# Fitting a minibinder to a bacterial thioredoxin family protein

The surface that this minibinder covers on its target, a bacterial thioredoxin family protein, is a patchwork of helices and loops, with acidic and basic side chains surrounding a tryptophan.

Target sequence: MTNLETYFKNSQPLNEYIDGMKTNQDTVLSIYQSFELPEDDSRIKKIKEMNYSKVLVITEDWCGDAMMNLPILKHISEALNLEVRVFHRDDDTKLIDQYLTNGKSRAIPIFVFLNDQFEQETVWGPRANEVQKFVTDVRADKLPSKDHPDYADLEKETHLVISNRYKTDASFWKAVYNSILNKLENK

Starting binder sequence: QSLSSSPEAVAKYVSNLKEAIALLRAGNNSPAAKAFIEILEKLLADAKAGDTSGVEEFIEEFKEKMQSEEDEENDEVAILFRRAIRIIQ

Predicted complex (target, then binder):
Amino acid sequence: MTNLETYFKNSQPLNEYIDGMKTNQDTVLSIYQSFELPEDDSRIKKIKEMNYSKVLVITEDWCGDAMMNLPILKHISEALNLEVRVFHRDDDTKLIDQYLTNGKSRAIPIFVFLNDQFEQETVWGPRANEVQKFVTDVRADKLPSKDHPDYADLEKETHLVISNRYKTDASFWKAVYNSILNKLENK
Amino acid sequence: QSLSSSPEAVAKYVSNLKEAIALLRAGNNSPAAKAFIEILEKLLADAKAGDTSGVEEFIEEFKEKMQSEEDEENDEVAILFRRAIRIIQ
């Protein structure tokens, strides 16, 4: 139980993390400023009555999913009055290894929602299902097998397509918002 | 062309490069880590002479690679390199 408390207390407050970002900071701020929190969402009031207090974020600033999802979490945390702290995944991989995606992948971002006793209540990440479907479909459409001579170039192009969609598509931002609230509500 | 950097930029990069080199030396003895340290030691010497442009160029090239390539999430050497770049920035 002190494991998550120790990680959280050694993690960086969200606003300090964002201020210190060296990659994707401009986009995180742009999405945060552009995203409009839905008015009168009844899930907000319901979730505020639950026992959430804190969020431990496992991420890195170069990650495209984190670039899109972190500003949405920032809005949610402000609406729910949650204390958010950020842990750099690569600083200690023993933390992310507790939250492997599909039992294998150190995918980020991971949002670990905690109560006042630093106990895990629920976990969200790294992607909303709609966003995951888009990523899967684009990769299936564009990427050849890994031994194809053009693989590296096509992977770069695919990454740019996905990243540009994340930066500009408010329907994805809303999908992330709904996915996180539904996860918190259905604990 | 070499440009003189501000005293603040020089002090930052000199301090951060020393820390990053120490991390790499403590973390891994592989040929890749040694080659990376050699690059950083050259950048450190340049920064001490007042030229941080090579540091800035190296960071930007590495960041572009990280954003355009698959994450090597299980490679201990890649993990150390990403940590080192974060320290330098």
């Amino acid at each position: 139980m002190t494991n998550l408390e120790t990680y959280f207390k050694n993690s960086q407050p969200l606003n300090e993390y964002i201020d210190g970002m060296k990659t994707n900071q401009d986009t995180v701020l742009s999405i945060y400023q552009s995203f409009e929190l839905p008015e009168d969402d009844s899930r907000i009031k319901k979730i505020k009555e639950m026992n959430y207090s804190k969020v431990l974020v496992i991420t890195e600033d170069w990650c495209g999913d984190a670039m899109m999802n972190l500003p949405i979490l920032k809005h949610i945390s402000e609406a729910l009055n949650l204390e958010v702290r950020v842990f750099h995944r690569d600083d200690d991989t023993k933390l992310i290894d507790q939250y492997l995606t599909n039992g294998k992948s150190r995918a980020i971002p991971i949002f670990v929602f905690l109560n006042d006793q630093f106990e895990q209540e629920t976990v969200w990440g790294p992607r909303a299902n709609e966003v995951q479907k888009f990523v899967t479909d684009v990769r299936a459409d564009k990427l050849p097998s890994k031994d194809h001579p053009d693989y590296a170039d096509l992977e770069k192009e695919t990454h740019l397509v996905i990243s540009n969609r994340y930066k500009t598509d408010a329907s994805f931002w809303k999908a992330v918002y709904n996915s996180i609230l539904n996860k918190l509500e259905n604990k | 062309q070499s440009l003189s950097s501000s005293p603040e930029a020089v002090a930052k990069y000199v301090s951060n490069l020393k820390e990053a080199i120490a991390l790499l030396r403590a973390g891994n003895n592989s040929p890749a880590a040694k080659a990376f340290i050699e690059i950083l030691e050259k950048l450190l010497a340049d920064a001490k002479a007042g030229d941080t442009s090579g540091v800035e160029e190296f960071i930007e090239e590495f960041k572009e690679k990280m954003q355009s390539e698959e994450d090597e999430e299980n490679d201990e050497v890649a993990i150390l390199f990403r940590r080192a770049i974060r320290i330098i920035q």

The binder's third helix reaches target K22, W62, E155 and K156. The following loop meets target R106, and the fourth helix faces target E60, D90 and D91. Every structure here is computed rather than measured, as is every gain, loss or tie. Each design alters the baseline, the best binder so far.

## The connecting loop and its flanking helices

The first design combines S68K and E73D. Binder S68 rests on target K156, while E73 touches target S105 and hydrogen-bonds to R106. The prediction: a worse binder. K68 still meets K156, but D73 trades its partners for a salt bridge with target R89. The shorter acid may fit the target loop poorly, though either change could be responsible.

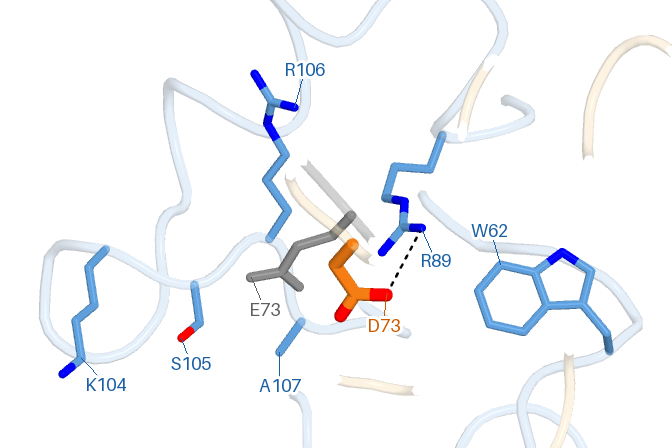
E73D near target R89, S105 and R106, with the old side chain gray, the new one orange and target residues blue. In every panel, a dashed line is a polar contact in that particular model; the text goes by what most predictions agree on, which may be fewer bonds.

Next come R83I and Q89Y. Binder R83 lies against target D90 and pairs with D91, and Q89 touches target K22. This binder is predicted to underperform the baseline. I83 retains D90 and Y89 retains K22, but the D91 salt bridge disappears, a plausible cost on so acidic a surface.

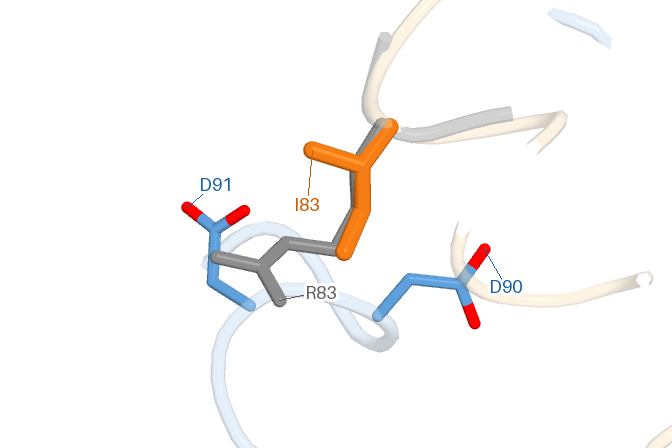
R83I beside target D90 and D91.

R86Y replaces an arginine that bridges target E60 and D91 and leans on H88. The variant is expected to bind far less tightly than the baseline. Tyrosine keeps the H88 contact but carries no positive charge, so the missing salt bridges probably account for much of the loss.

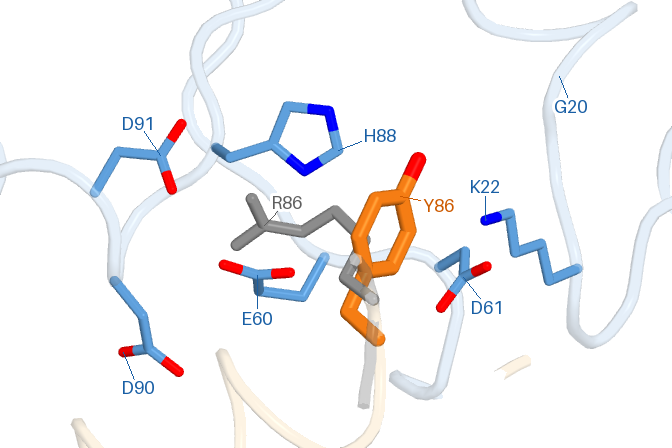
R86Y among target E60, H88 and D91.

K63Q alters a lysine that hydrogen-bonds to the backbone of target K22 and touches T23. In the model, this design falls short of the baseline. Glutamine bonds to T23 instead, and the binder's loop contacts rearrange. Lysine's longer reach may matter here.

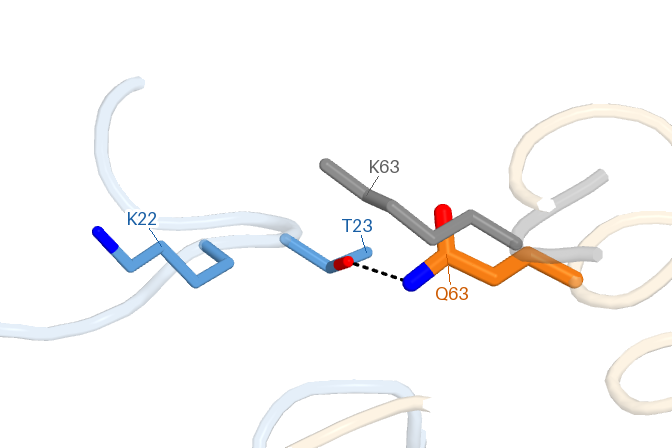
K63Q beside target K22 and T23.

S68N and R83N change the serine on target K156 and the arginine paired with target D91. The computed result: a much worse binder. The binder shifts on the target, with N68 meeting target E155 and N83 bonding to the backbone of target D90. Losing the D91 salt bridge again seems a likely contributor.

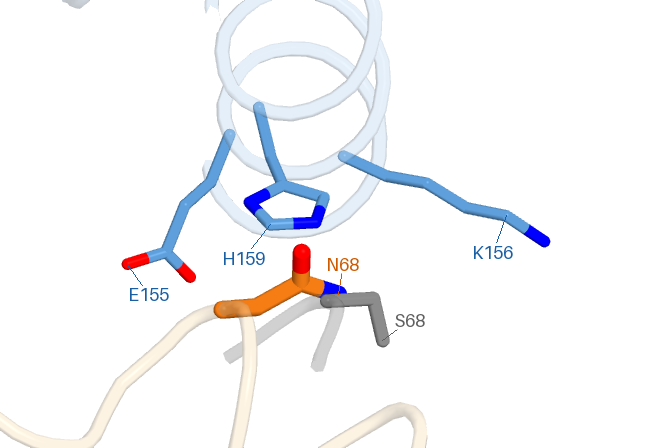
S68N near target E155, K156 and H159.

R86K with Q89Y revisits the bridge to target E60 and D91 and the contact with target K22. This binder is predicted to underperform the baseline by a wide margin. K86 nevertheless keeps its salt bridges, and Y89 adds hydrogen bonds to target K22 and D61. Packing against target H88 is lost, as is binder R83's bridge to D91, suggesting that charge alone may not sustain this network.

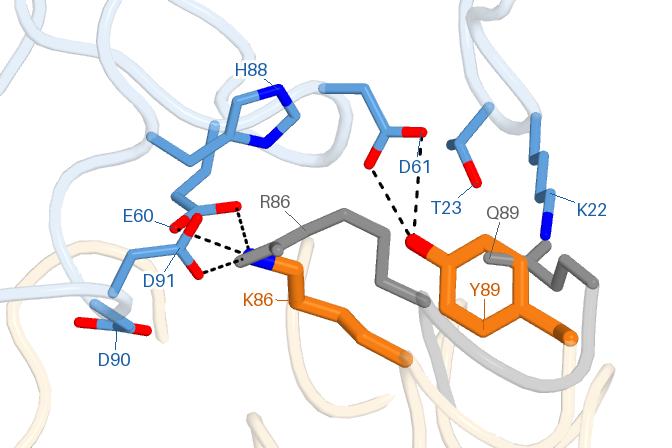
R86K and Q89Y with target K22, E60, D61, H88 and D91.

V77A trims a fourth-helix residue that has no lasting contact with the target. The variant is expected to bind about as tightly as the baseline. Alanine finds no partner either, which fits the tie. The starting sequence remains the baseline.

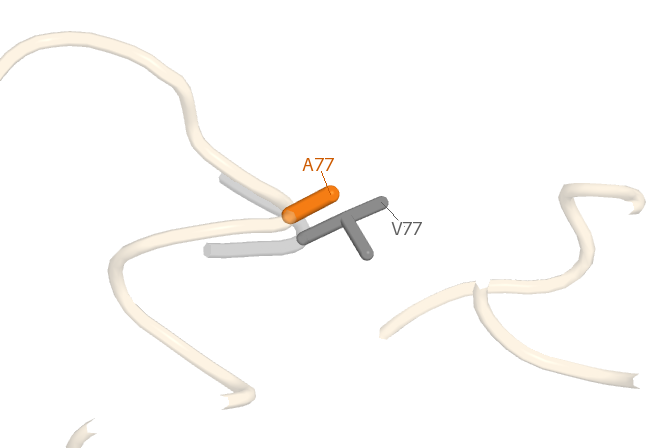
V77A, with no target residue near enough to draw.

## Around the target's tryptophan

E70G removes a glutamate that pairs with target K146 and makes a backbone hydrogen bond to target E155, close to that residue's negative charge. In the model, this design outperforms the baseline. G70 makes a backbone hydrogen bond to target R89. Relief of repulsion or added backbone freedom may help the binder settle. E70G is carried forward.

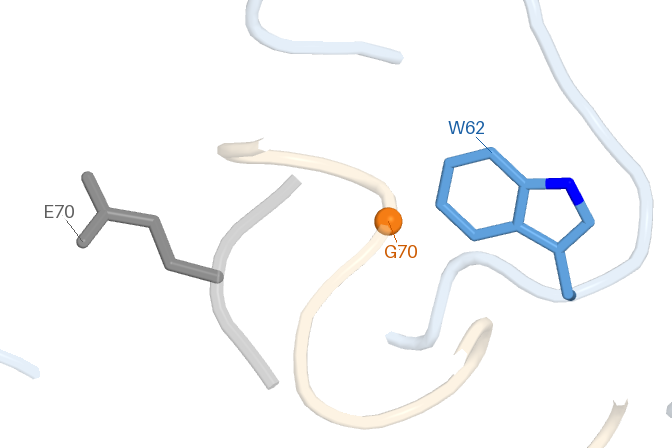
E70G near target W62, with the old binder superimposed on the new pose.

M66F replaces the methionine lying against target W62. The prediction: a worse binder. Phenylalanine makes no stable target contact, and binder K63 loses its bond to target K22. A flexible chain probably follows the tryptophan's surface better than a rigid ring.

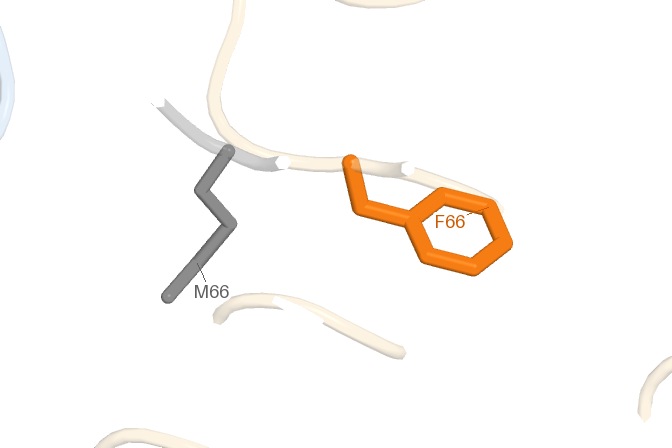
M66F, with the old binder superimposed on the new pose and no target residue near enough to draw.

E64P changes a glutamate that now forms a salt bridge with target K156. This binder is predicted to underperform the baseline. Proline offers the target no contact and lacks the amide hydrogen that helices rely on, and either defect could explain the loss.

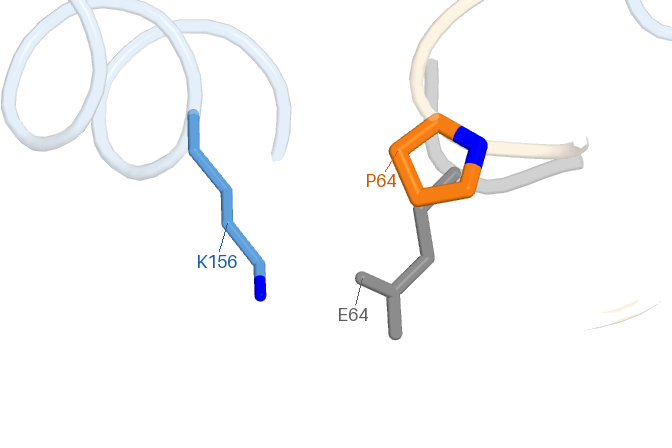
E64P beside target K156.

R82S and R83K replace the arginines paired with target D90 and D91 respectively, and R82 also lies against target W62. The variant is expected to bind far less tightly than the baseline. Both new residues touch D90, but their salt bridges and W62 packing are gone. Simply touching the acidic patch appears insufficient.

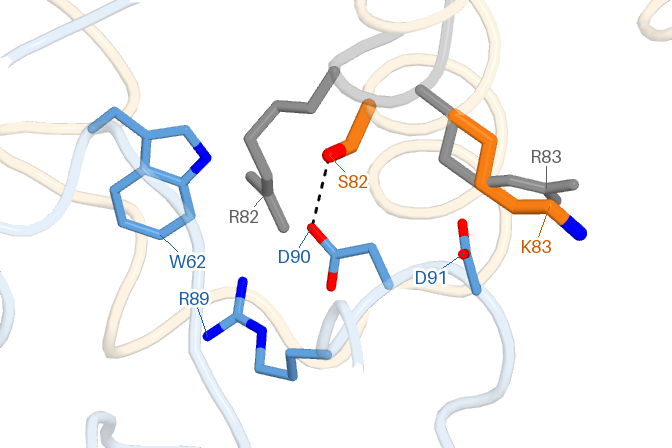
R82S and R83K with target W62, R89, D90 and D91.

## The target's basic loop and the binder's third helix

F62R and N74D change a phenylalanine with no regular target partner and an asparagine resting on target R106. In the model, this design surpasses the baseline. R62 also lacks a partner, while D74 adds a salt bridge to R106 and binder E72 gains one to target R139. Better charge pairing is a reasonable explanation, although neither change is tested alone. Both join the baseline.

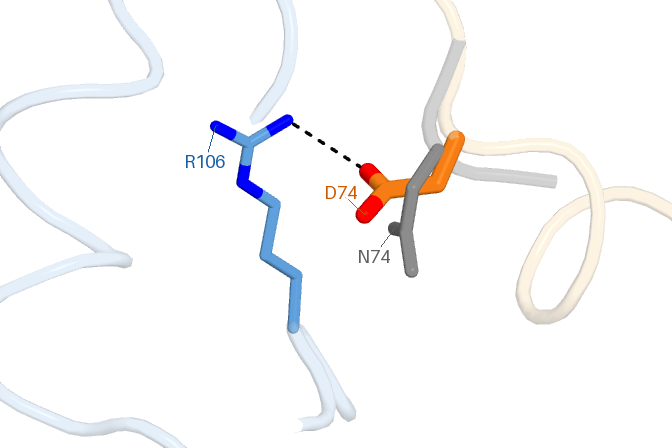
N74D beside target R106.

G70E and D74Y alter the backbone bond to target R89 and the new bridge to target R106. The computed result: essentially no change in binding. E70 again pairs with target K146 near E155, while Y74 lies on R106 and bonds to the backbone of target K104. Gains and losses may cancel, or glycine's advantage may depend on its neighbors. The baseline keeps G70 and D74.

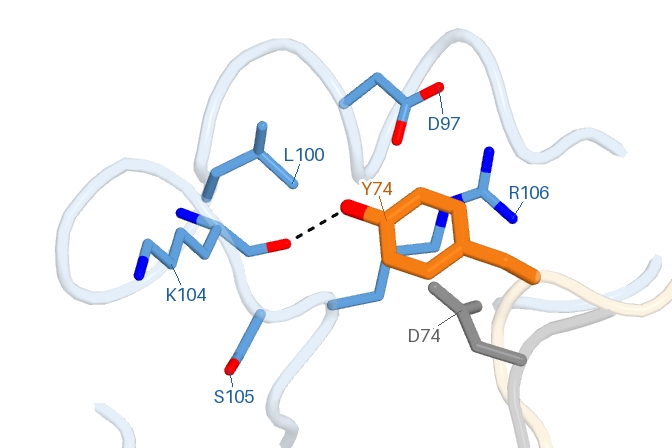
D74Y near target K104, S105 and R106.

M66W puts a larger residue in place of the methionine on target W62. This binder is predicted to trail the baseline. W66 still touches W62, but binder Q67 loses its packing against target T23 and W62, so the bulky ring may crowd its neighbor.

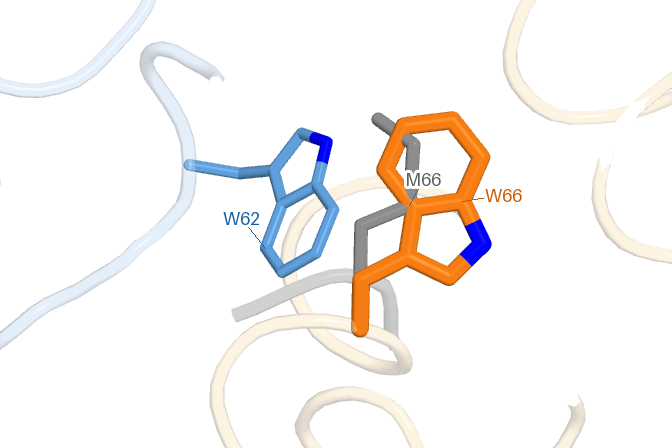
M66W beside target W62.

K63T and M66Y change the lysine at target K22 and T23 together with the methionine at target W62. The variant is expected to bind much less tightly than the baseline. T63 touches T23 and Y66 touches W62, but the K22 backbone bond is absent. The penalties seen earlier at these positions may be adding up.

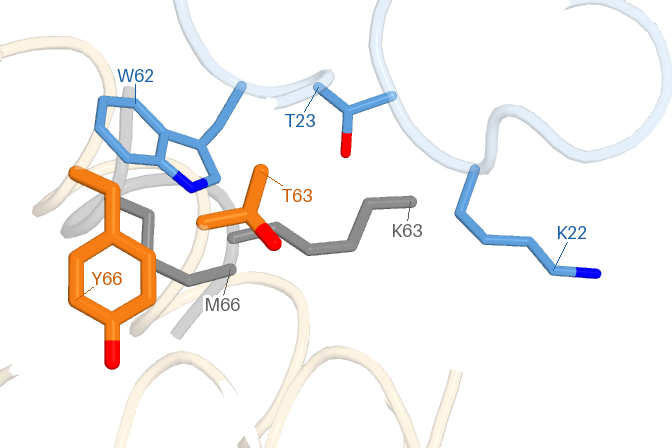
K63T and M66Y with target K22, T23 and W62.

D71T removes an aspartate that pairs with target R89 but sits near the like-charged target D65. In the model, this design matches the baseline. T71 makes a backbone hydrogen bond to R89, and losing attraction and repulsion together may leave the balance unchanged. D71 stays.

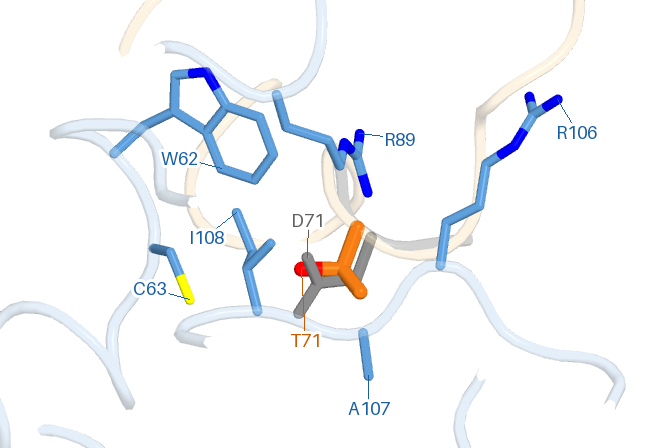
D71T near target W62, C63, R89 and I108.

## The target helix bearing E155, K156 and H159

S68L and F81Q change a serine that now touches target H159 and a phenylalanine without persistent target contact. The prediction: a better binder. L68 spreads across target E155, K156 and H159, while Q81 gains no partner. Leucine's broader nonpolar packing is the likelier cause, though an indirect effect of F81Q remains possible. Both changes are kept.

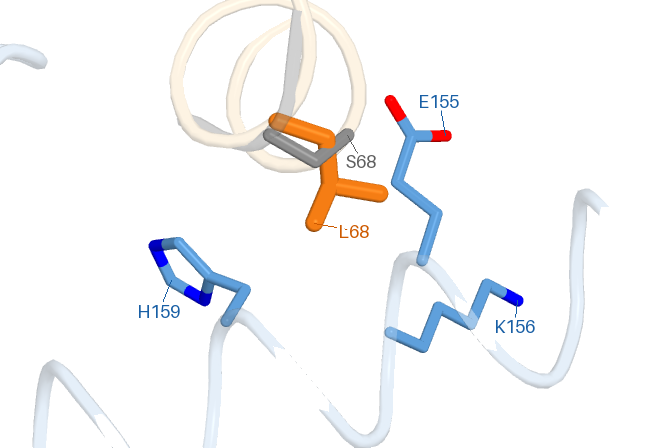
S68L against target E155, K156 and H159.

L68V and D71A shorten that leucine on the target helix and the aspartate paired with target R89. This binder is predicted to perform like the baseline. V68 keeps leucine's partners, and A71 only grazes target W62 and R89. A smaller aliphatic residue seems adequate at 68, and the charge at 71 again looks dispensable. Neither change is adopted.

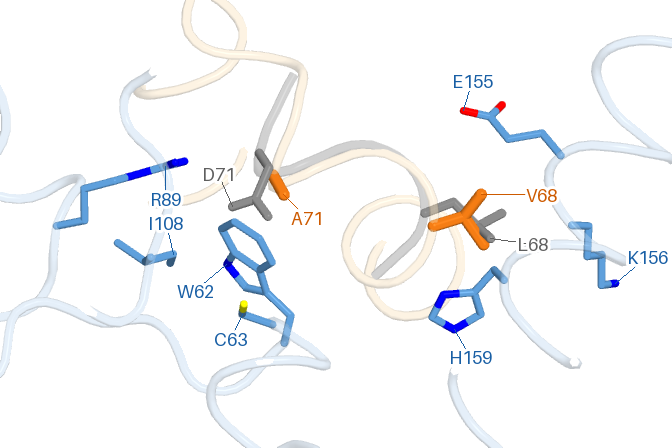
L68V and D71A with target W62, R89, E155, K156 and H159.

## The whole interface

The best design carries F62R, S68L, E70G, N74D and F81Q. It is predicted to bind far better than the starting binder, and its interface is modelled with confidence.

Final binder sequence: QSLSSSPEAVAKYVSNLKEAIALLRAGNNSPAAKAFIEILEKLLADAKAGDTSGVEEFIEERKEKMQLEGDEEDDEVAILQRRAIRIIQ

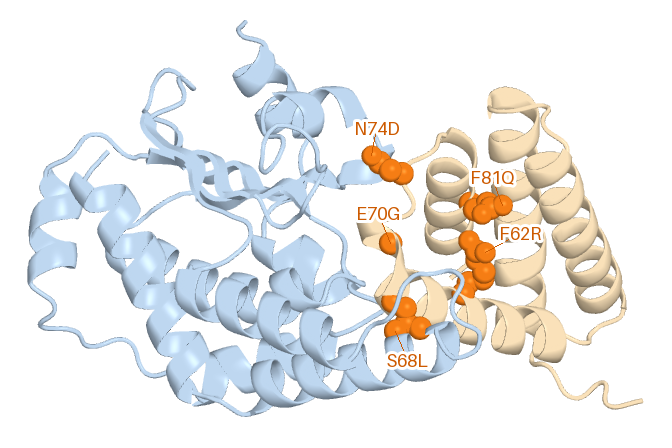
The final complex, with the target pale blue, the binder pale orange and side chains that differ from the start as orange spheres.

The predictions favor arginines at binder positions 82, 83 and 86, facing target E60, D90 and D91, with the most direct evidence at 86. Along the third helix they favor lysine at 63 for the backbone of target K22, glutamate over proline at 64 opposite target K156, and flexible methionine at 66 against target W62.

The predicted gains come with glycine at 70 and, in paired changes, leucine at 68 against the target helix and aspartate at 74 beside target R106. Binder positions 71 and 77 appear tolerant of the small residues tried. The changes to avoid, by these predictions, are aromatic rings at 66, shorter side chains at 63, proline at 64, and replacements of the fourth helix's interface arginines, where even the designs using lysine fare poorly.